Antibody Fv variants against a cupin domain protein

An aspartate, set between another aspartate and a glycine in an acidic loop, is the landmark of this site on the (S)-ureidoglycine aminohydrolase cupin domain-containing protein from Alphaproteobacteria. The neighbouring strands mix charged side chains with small hydrophobic ones.

Target sequence: MAAIRIRSGEAFDALGEGKPVPAPIGEPVSQVRSMSQTSASASTSRCGVWECTPGRWRRQVTQAEFCHFLEGDCVFQPDDGEPIAIAAGDIVYFPENSSGVWDIRSTSRKVFVLFDESRRA

Starting Fv: VH: QVQLVQSGAEVKKPGASVKVSCKASGYTFTRYGLNWMRQAPGQGLEWMGWIRSRSGSATYADKFQGRVTFTLDTSISTAYMELSRLRSDDTAVYYCARMMSFEDKSAGFKWGQGTLVTVSS VL: DVVMTQSPLSLPVTLGQPASISCRSSQSPLQSLTPLRVHWYLQKPGQSPQLLIYLNSIREWGVPDRFSGSGSGTDFTLKISRVEAEDVGVYYCMQVSNSPRTFGQGTKLEIK

Predicted complex (target, then binder):
Amino acid sequence: MAAIRIRSGEAFDALGEGKPVPAPIGEPVSQVRSMSQTSASASTSRCGVWECTPGRWRRQVTQAEFCHFLEGDCVFQPDDGEPIAIAAGDIVYFPENSSGVWDIRSTSRKVFVLFDESRRA
Amino acid sequence: QVQLVQSGAEVKKPGASVKVSCKASGYTFTRYGLNWMRQAPGQGLEWMGWIRSRSGSATYADKFQGRVTFTLDTSISTAYMELSRLRSDDTAVYYCARMMSFEDKSAGFKWGQGTLVTVSS
Amino acid sequence: DVVMTQSPLSLPVTLGQPASISCRSSQSPLQSLTPLRVHWYLQKPGQSPQLLIYLNSIREWGVPDRFSGSGSGTDFTLKISRVEAEDVGVYYCMQVSNSPRTFGQGTKLEIK
């Protein structure tokens, strides 16, 4: 297994065209640009950068996620929970199978790691 | 349309119990939890707690711990609040209100219409 | 429990004039790492409360833009830029960051 280094500025500059989010709610429809790398082992873990334009949409990620927001203003409404306001500089942890709705209020950027929580089994 | 319809007014004696129902429609019941509040005549609002619709787990305000129970019947999209060992100062209008949702245009939904519970000798 | 104190408790206002309602938390700003979040509700006469502003400053869908919310730390404000007759009722702030959730005492807005 080898360490993965991503220079975030270069990664954001290298992002391609945005794609509409998979489960949008109303308009505007958020556009996502992202890049990720898989670890060198048989791990399903991924790390990378992500940018999302304004809109509401249902989060589709089932792995656990640790992320650090670099820019933007958004709210995450977990199913069966209180909304979470997120600003630049904030750290967010999503347990496995977290479900809820994003309300991206301004274009937001994060760095993230997706991983599986049951590592010690 | 999202609606919360509560059971009718009740008159109870001190020491009795009351069970108020809150029937939900117009949304996926198991996705969003419910708050319970009350308002004594001529007084302000008081939060009693909430129940998570997916798990059925409840959080109660300390003041009501041990006297109130929140339950669900998901087959009929209905939540219940039962308050035991009633006292005259439990006379109030009791409200249910759905947790916020970003899947609708409206993030917050109107509360149920309220249920007057009168406790008198 | 976090106590939310509203002022004023009674607010007579002339139609078309601005109104401002304050809501203050008993929680010290230096004692919490989690920012306090409040929602604002209006209870019109004979009605259930309705949401106006959530998470301090986000306007609920369908609420006129003459309503605005602001504040952080322990001090929060609801402003109405021009009061209309339909704005009559009791306004409540509610903090949603700590259990139990707690309401202010209410501010009764009336037209002079």
């Amino acid at each position: 297994m080898a360490a993965i280094r991503i220079r975030s500025g270069e990664a954001f500059d290298a992002l391609g065209e945005g794609k509409p989010v998979p489960a949008p709610i109303g308009e505007p429809v958020s556009q996502v640009r992202s890049m990720s790398q898989t670890s060198a082992s048989a791990s399903t873990s991924r790390c990378g950068v992500w940018e999302c334009t304004p809109g509401r949409w249902r989060r589709q990620v089932t792995q656990a996620e640790f992320c650090h927001f670099l820019e933007g203003d958004c709210v995450f409404q977990p199913d069966d929970g209180e909304p979470i306001a997120i600003a630049a500089g904030d750290i967010v942890y999503f347990p496995e199978n977290s479900s809820g709705v994003w309300d991206i209020r301004s274009t937001s950027r994060k760095v993230f790691v997706l991983f599986d929580e049951s590592r010690r089994a | 349309q999202v609606q919360l319809v509560q059971s009718g007014a009740e008159v109870k004696k001190p020491g009795a119990s009351v069970k108020v129902s809150c029937k939900a429609s117009g949304y996926t019941f198991t996705r969003y939890g419910l708050n319970w509040m009350r308002q004594a005549p001529g007084q302000g609002l008081e939060w009693m707690g909430w129940i998570r619709s997916r798990s059925g787990s409840a959080t109660y305000a300390d003041k009501f711990q041990g006297r109130v129970t929140f339950t669900l019947d998901t087959s009929i999209s209905t939540a219940y609040m039962e308050l035991s060992r009633l006292r005259s100062d439990d006379t109030a209008v009791y409200y249910c209100a759905r947790m916020m949702s970003f899947e609708d245009k409206s993030a917050g939904f109107k509360w149920g219409q309220g249920t007057l519970v009168t406790v008198s000798s | 429990d976090v106590v939310m104190t509203q002022s004023p408790l009674s607010l007579p206002v002339t139609l078309g004039q601005p109104a401002s309602i304050s809501c203050r938390s008993s929680q010290s700003p230096l004692q919490s790492l989690t920012p306090l979040r409040v929602h604002w509700y209006l209870q019109k006469p004979g009605q259930s409360p309705q949401l106006l502003i959530y998470l301090n400053s986000i306007r609920e869908w369908g609420v006129p833009d003459r309503f605005s919310g602001s504040g952080s730390g322990t001090d929060f404000t609801l402003k109405i830029s021009r009061v209309e007759a339909e704005d009559v009722g009791v306004y409540y702030c509610m903090q949603v960051s700590n259990s139990p959730r707690t309401f202010g005492q209410g501010t009764k807005l009336e037209i002079k």

Binder residues carry H: or L: for the heavy or light chain and are numbered sequentially along each; target residues have no prefix. Every structure here is a prediction, and every outcome is computed from those predictions rather than measured. Each mutant is compared with the parent, the best design up to that point.

Mutant 1. L:Ile58→Tyr and L:Glu60→Asp, both in CDR-L2, improve predicted binding. The starting Fv has no reliable placement on the target. Now L:Tyr58 hydrogen-bonds to Asp73 and lies against Val75 and Arg105, while L:Asp60 forms a salt bridge with Arg56. A ring tipped with a hydroxyl plausibly suits this partly polar surface, though either mutation could supply the gain. Both are carried forward.

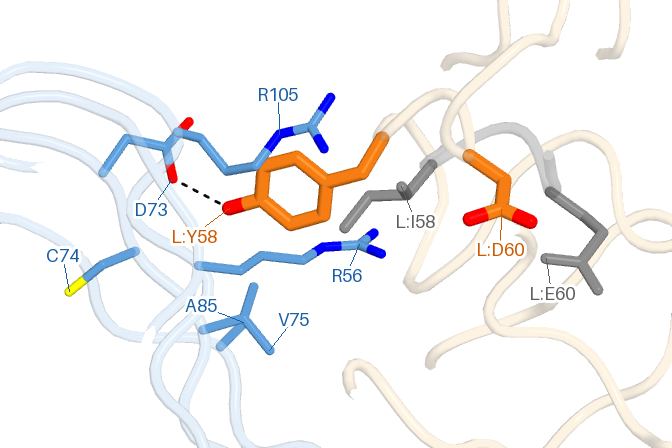
L:Ile58→Tyr and L:Glu60→Asp near Arg56, Asp73, Val75 and Arg105, with old side chains gray, new ones orange and target residues blue. Each close-up shows one of several predicted models, with close polar atoms joined by dashes; the discussion ignores those that don't recur across predictions.

Mutant 2. With H:Arg31→Leu and H:Tyr32→Ile in CDR-H1, the design underperforms in silico, and its placement becomes uncertain. In the parent, H:Arg31 rests against Asp79 and the like-charged Arg58 and shares a backbone hydrogen bond with Asp80; H:Tyr32 only grazes the site. Aliphatic side chains may be poor partners for the acidic loop.

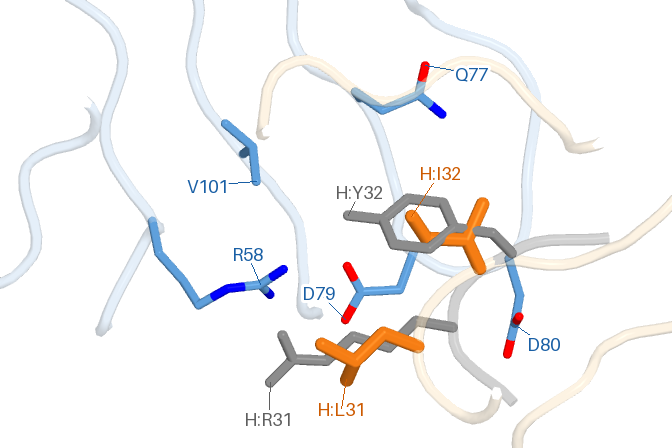
H:Arg31→Leu and H:Tyr32→Ile beside Arg58, Gln77, Asp79 and Asp80.

Mutant 3. H:Tyr32→His in CDR-H1 and H:Phe102→Leu in CDR-H3 are predicted to stabilize the complex. H:His32 remains peripheral. The leucine covers less of the target than phenylalanine, but keeps the backbone hydrogen bond to Gln77 and adds one to Arg56. Elsewhere, L:His39 and L:Val96 gain contact with Glu82. The smaller side chain may let the loop seat better, although its effect is not isolated. This becomes the parent.

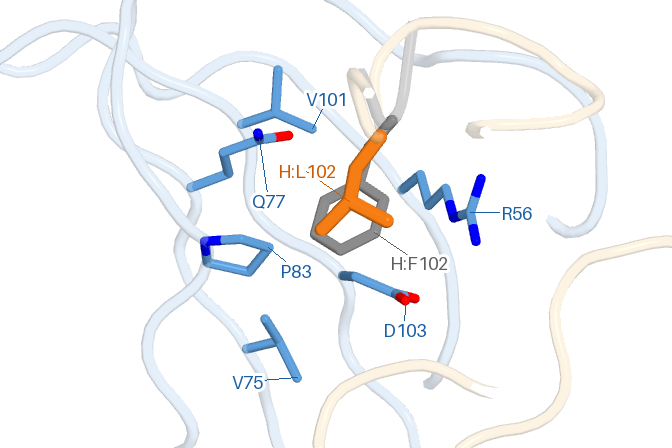
H:Phe102→Leu among Arg56, Val75, Gln77, Pro83 and Val101.

Mutant 4. H:Met100→Lys with H:Glu103→Ile, both in CDR-H3, is predicted to be strongly deleterious. No dependable complex emerges. The parent's H:Met100 leans on Pro83, and H:Glu103 pairs with Arg58 while touching Ile25 and Val101. Putting charge at a nonpolar contact and removing it from a salt bridge could both be costly.

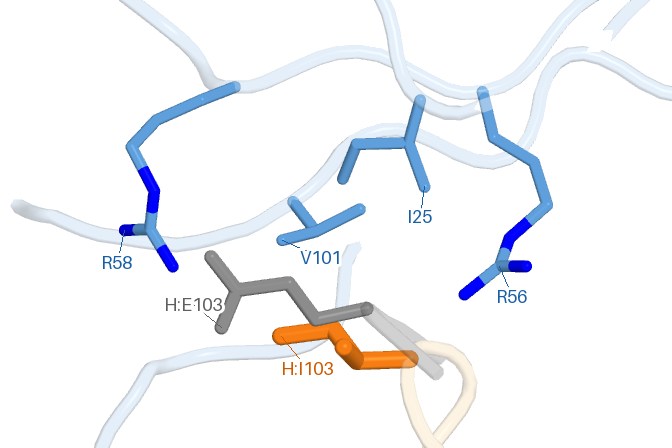
H:Glu103→Ile with Ile25, Arg56, Arg58 and Val101.

Mutant 5. After H:Met99→Thr and H:Ala107→Leu in CDR-H3, predicted binding is reduced. Methionine lies along Asp80 and Gly81, whereas the shorter threonine meets Glu82 instead. H:Leu107 loses alanine's faint contact with Arg56. H:Leu102 gains Val101, but light-chain contacts with Glu82, Val75 and Arg105 drop away, suggesting a shift across the interface.

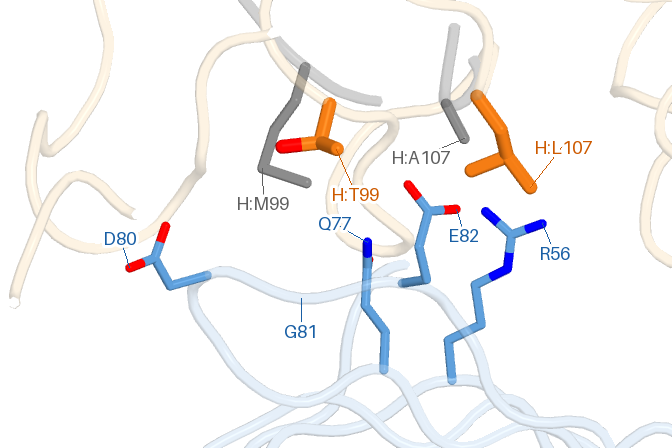
H:Met99→Thr and H:Ala107→Leu near Arg56, Asp80, Gly81 and Glu82.

Mutant 6. Combining H:Met99→Thr with H:Leu102→Ala sharply reduces predicted binding. The Fv no longer docks convincingly. Since mutant 5 stays docked with the same threonine, suspicion falls on the alanine, which is probably too small to replace leucine against Arg56 and Gln77.

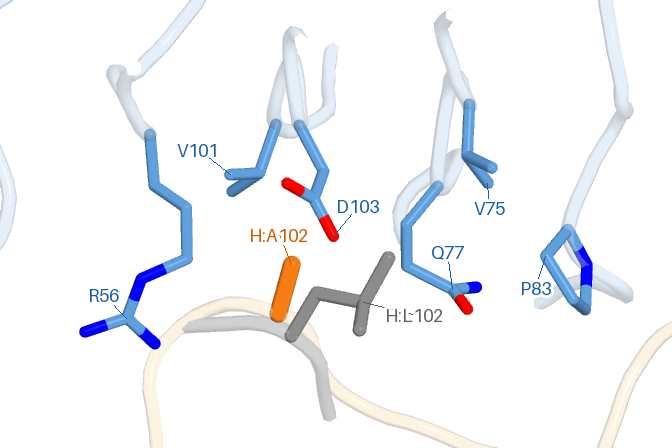
H:Leu102→Ala facing Arg56, Gln77, Pro83 and Val101.

Mutant 7. H:Arg31→Ser in CDR-H1 and L:Arg59→Ser in CDR-L2 are predicted to destabilize the complex. H:Ser31 merely brushes Asp80, and L:Ser59 loses the backbone hydrogen bond to Arg105. H:Met99 moves from Asp80 to Glu82, and the L:Asp60 salt bridge with Arg56 disappears. These losses apparently outweigh any relief from removing a positive charge near Arg58.

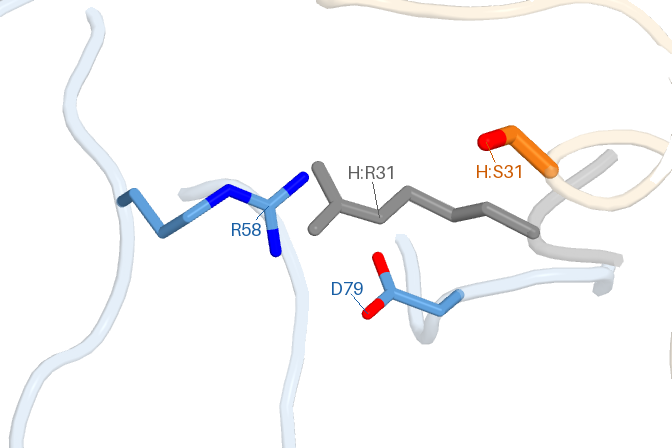
H:Arg31→Ser next to Arg58 and Asp79.

Mutant 8. The design carrying H:Glu103→Trp and L:Tyr58→Gln underperforms by a wide margin in silico. Its position on the target is unresolved. Tryptophan cannot reproduce the salt bridge with Arg58, and glutamine, although able to hydrogen-bond, lacks the ring that covers Val75 and Arg105. Either loss could account for the result.

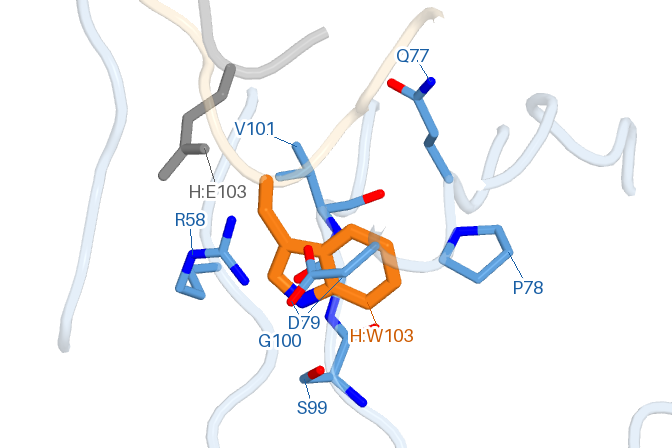
H:Glu103→Trp, overlaid on the parent's pose, near Arg58, Gln77, Asp79 and Val101.

Mutant 9. For H:Arg31→Glu with H:Glu103→Tyr, predicted binding is greatly reduced, and no trustworthy arrangement is found. H:Glu31 might complement Arg58, but it would also sit beside the acidic Asp79 and Asp80. Meanwhile, tyrosine removes the existing charge partner of Arg58. The two effects cannot be separated.

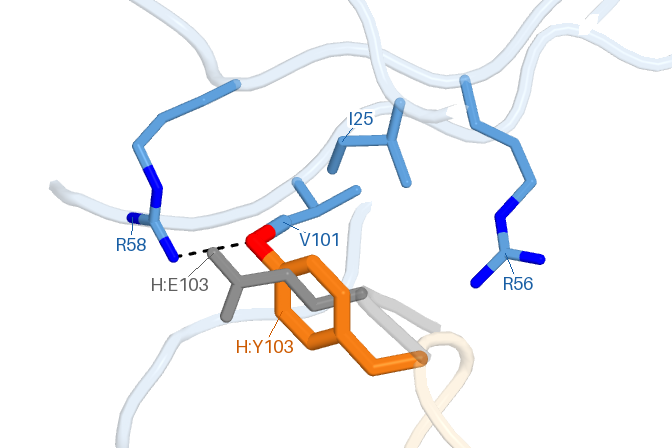
H:Glu103→Tyr beside Ile25, Arg56, Arg58 and Val101.

Mutant 10. H:Ala107→Arg in CDR-H3 plus L:Val96→Gly in CDR-L3 is predicted to be deleterious. The arginine finds no lasting partner, and glycine gives up most of valine's contact with Glu82. L:Tyr54 loses Val75 and Asp103, and L:Arg59 loses Arg105. A new salt bridge from H:Arg54 to Asp79 and contact between H:Leu102 and Val101 seem insufficient to offset the loosened light chain.

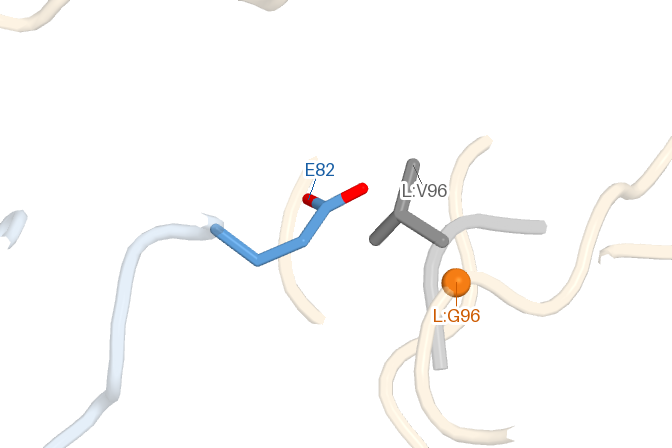
L:Val96→Gly next to Glu82.

Mutant 11. H:Gly33→Ser in CDR-H1 and H:Leu102→Ala are predicted to destabilize the complex severely, leaving its geometry uncertain. The parent's H:Gly33 hydrogen-bonds to Asp80 through its backbone. The resemblance to mutant 6 points to lost leucine packing against Arg56 and Gln77, while the serine's own effect remains unknown.

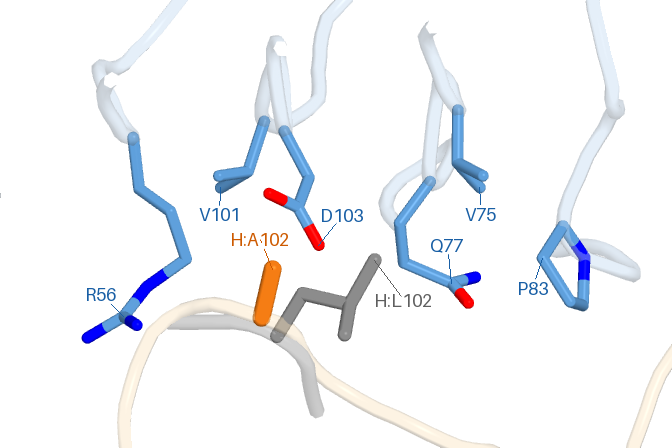
H:Leu102→Ala amid Arg56, Val75, Gln77 and Val101.

Mutant 12. With H:Arg52→Tyr in CDR-H2 and L:Tyr58→Arg, predicted binding is much reduced. The Fv has no settled orientation. One mutation removes a positive side chain lying against Asp80; the other puts one near Arg105, where repulsion may cancel any attraction to Asp73.

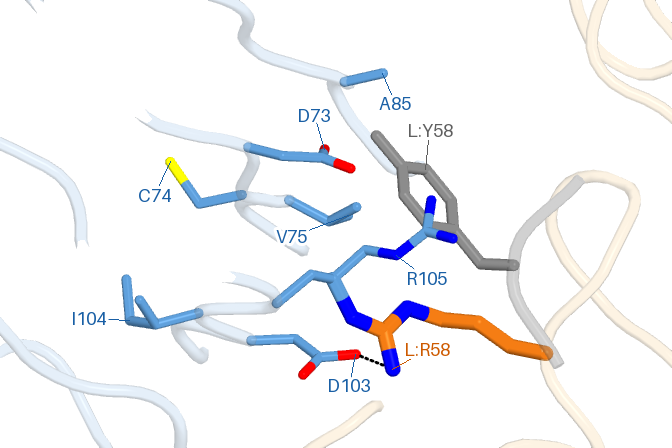
L:Tyr58→Arg near Asp73, Val75, Asp103 and Arg105.

Mutant 13. H:Thr30→Arg in CDR-H1 and L:Leu55→Lys in CDR-L2 are predicted to be highly deleterious, and docking becomes unreliable. In the parent, H:Thr30 scarcely reaches Asp80, but L:Leu55 nestles among Val75, Pro83 and Ala85. Burying a charge in that hydrophobic patch is the likelier cause, though it is not tested alone.

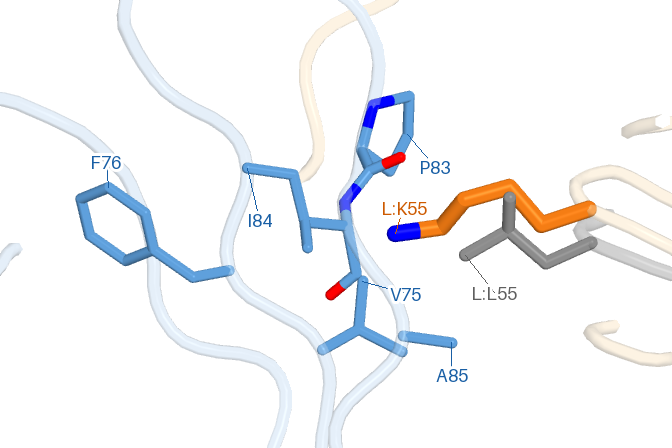
L:Leu55→Lys, overlaid on the parent's pose, with Val75, Pro83 and Ala85.

Mutant 14. The design carrying H:His32→Tyr and H:Gly33→Arg in CDR-H1 far outperforms the parent in silico. The restored tyrosine only skims Arg58 and Asp80. H:Arg33 keeps glycine's backbone hydrogen bond to Asp80 and adds packing, a salt bridge and a hydrogen bond to that residue's backbone. H:Arg52 now also engages both the carboxylate and the backbone of Asp80, while contact with Val101 passes from H:Glu103 to H:Leu102. Enclosing the aspartate between arginines probably explains the gain, although the tyrosine may contribute. Both mutations are kept.

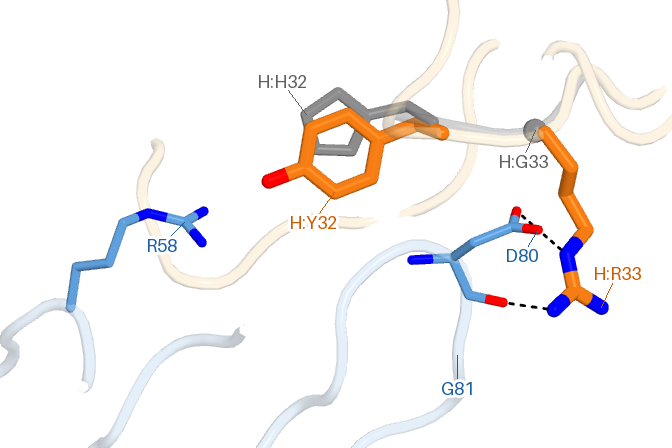
H:Gly33→Arg and H:His32→Tyr beside Arg58, Asp80 and Gly81.

Mutant 15. L:His39→Ala in CDR-L1 with L:Tyr58→Glu is predicted to destabilize the complex greatly. No credible binding mode remains. In this parent L:His39 has only marginal contact with Glu82, so the more plausible cause is the glutamate, which removes the aromatic ring and brings negative charge toward Asp73.

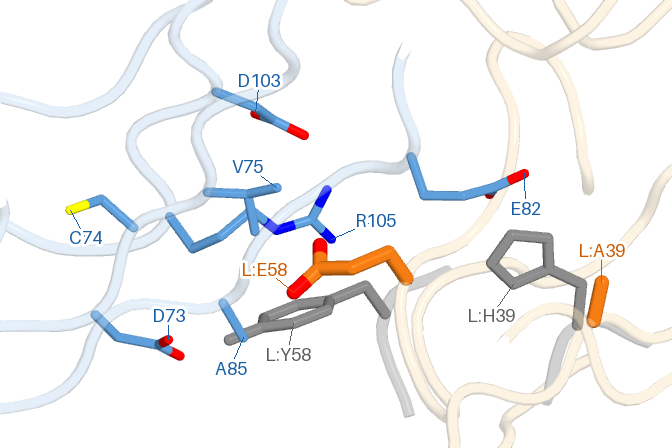
L:Tyr58→Glu and L:His39→Ala, overlaid on the parent's pose, near Asp73, Val75, Glu82 and Arg105.

Mutant 14 is the best design overall, with a confidently modelled interface and predicted binding far improved over the start. It carries H:Gly33→Arg, H:Phe102→Leu, L:Ile58→Tyr and L:Glu60→Asp.

Final Fv: VH: QVQLVQSGAEVKKPGASVKVSCKASGYTFTRYRLNWMRQAPGQGLEWMGWIRSRSGSATYADKFQGRVTFTLDTSISTAYMELSRLRSDDTAVYYCARMMSLEDKSAGFKWGQGTLVTVSS VL: DVVMTQSPLSLPVTLGQPASISCRSSQSPLQSLTPLRVHWYLQKPGQSPQLLIYLNSYRDWGVPDRFSGSGSGTDFTLKISRVEAEDVGVYYCMQVSNSPRTFGQGTKLEIK

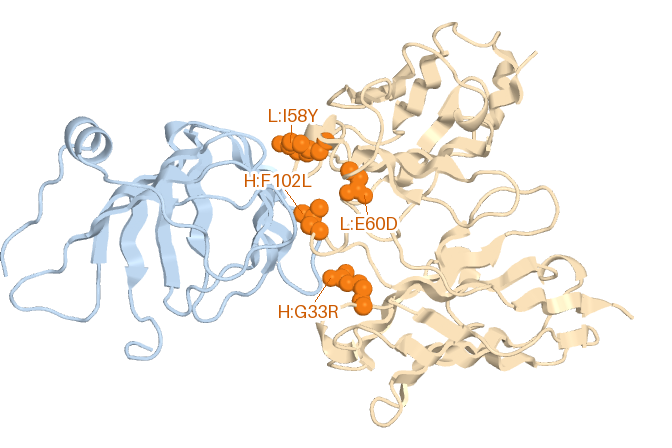
The whole final complex, with the target pale blue, the binder pale orange and side chains that differ from the start as orange spheres.

The predictions favor a binder that matches this target's charges patch by patch, though paired mutations make each single-position preference an inference. The acidic loop calls for arginines: H:Arg33 and H:Arg52 around Asp80, H:Arg31 at Asp79 and L:Arg101 at Glu82. The basic strand residues call for carboxylates, with H:Glu103 at Arg58 and L:Asp60 at Arg56.

Between these charges, the models favor substantial nonpolar side chains: H:Met99 along the loop, H:Met100 on Pro83, L:Leu55 on the Val75 patch and H:Leu102 against Arg56 and Gln77, both of which also hydrogen-bond to the CDR-H3 backbone. L:Tyr54 and L:Tyr58 combine ring packing on Val75 with hydrogen bonds to its polar neighbours. The predictions argue against charge at H:100, L:55 or L:58, alanine at H:102, losing the acid at H:103, and removing arginines that face the acidic loop.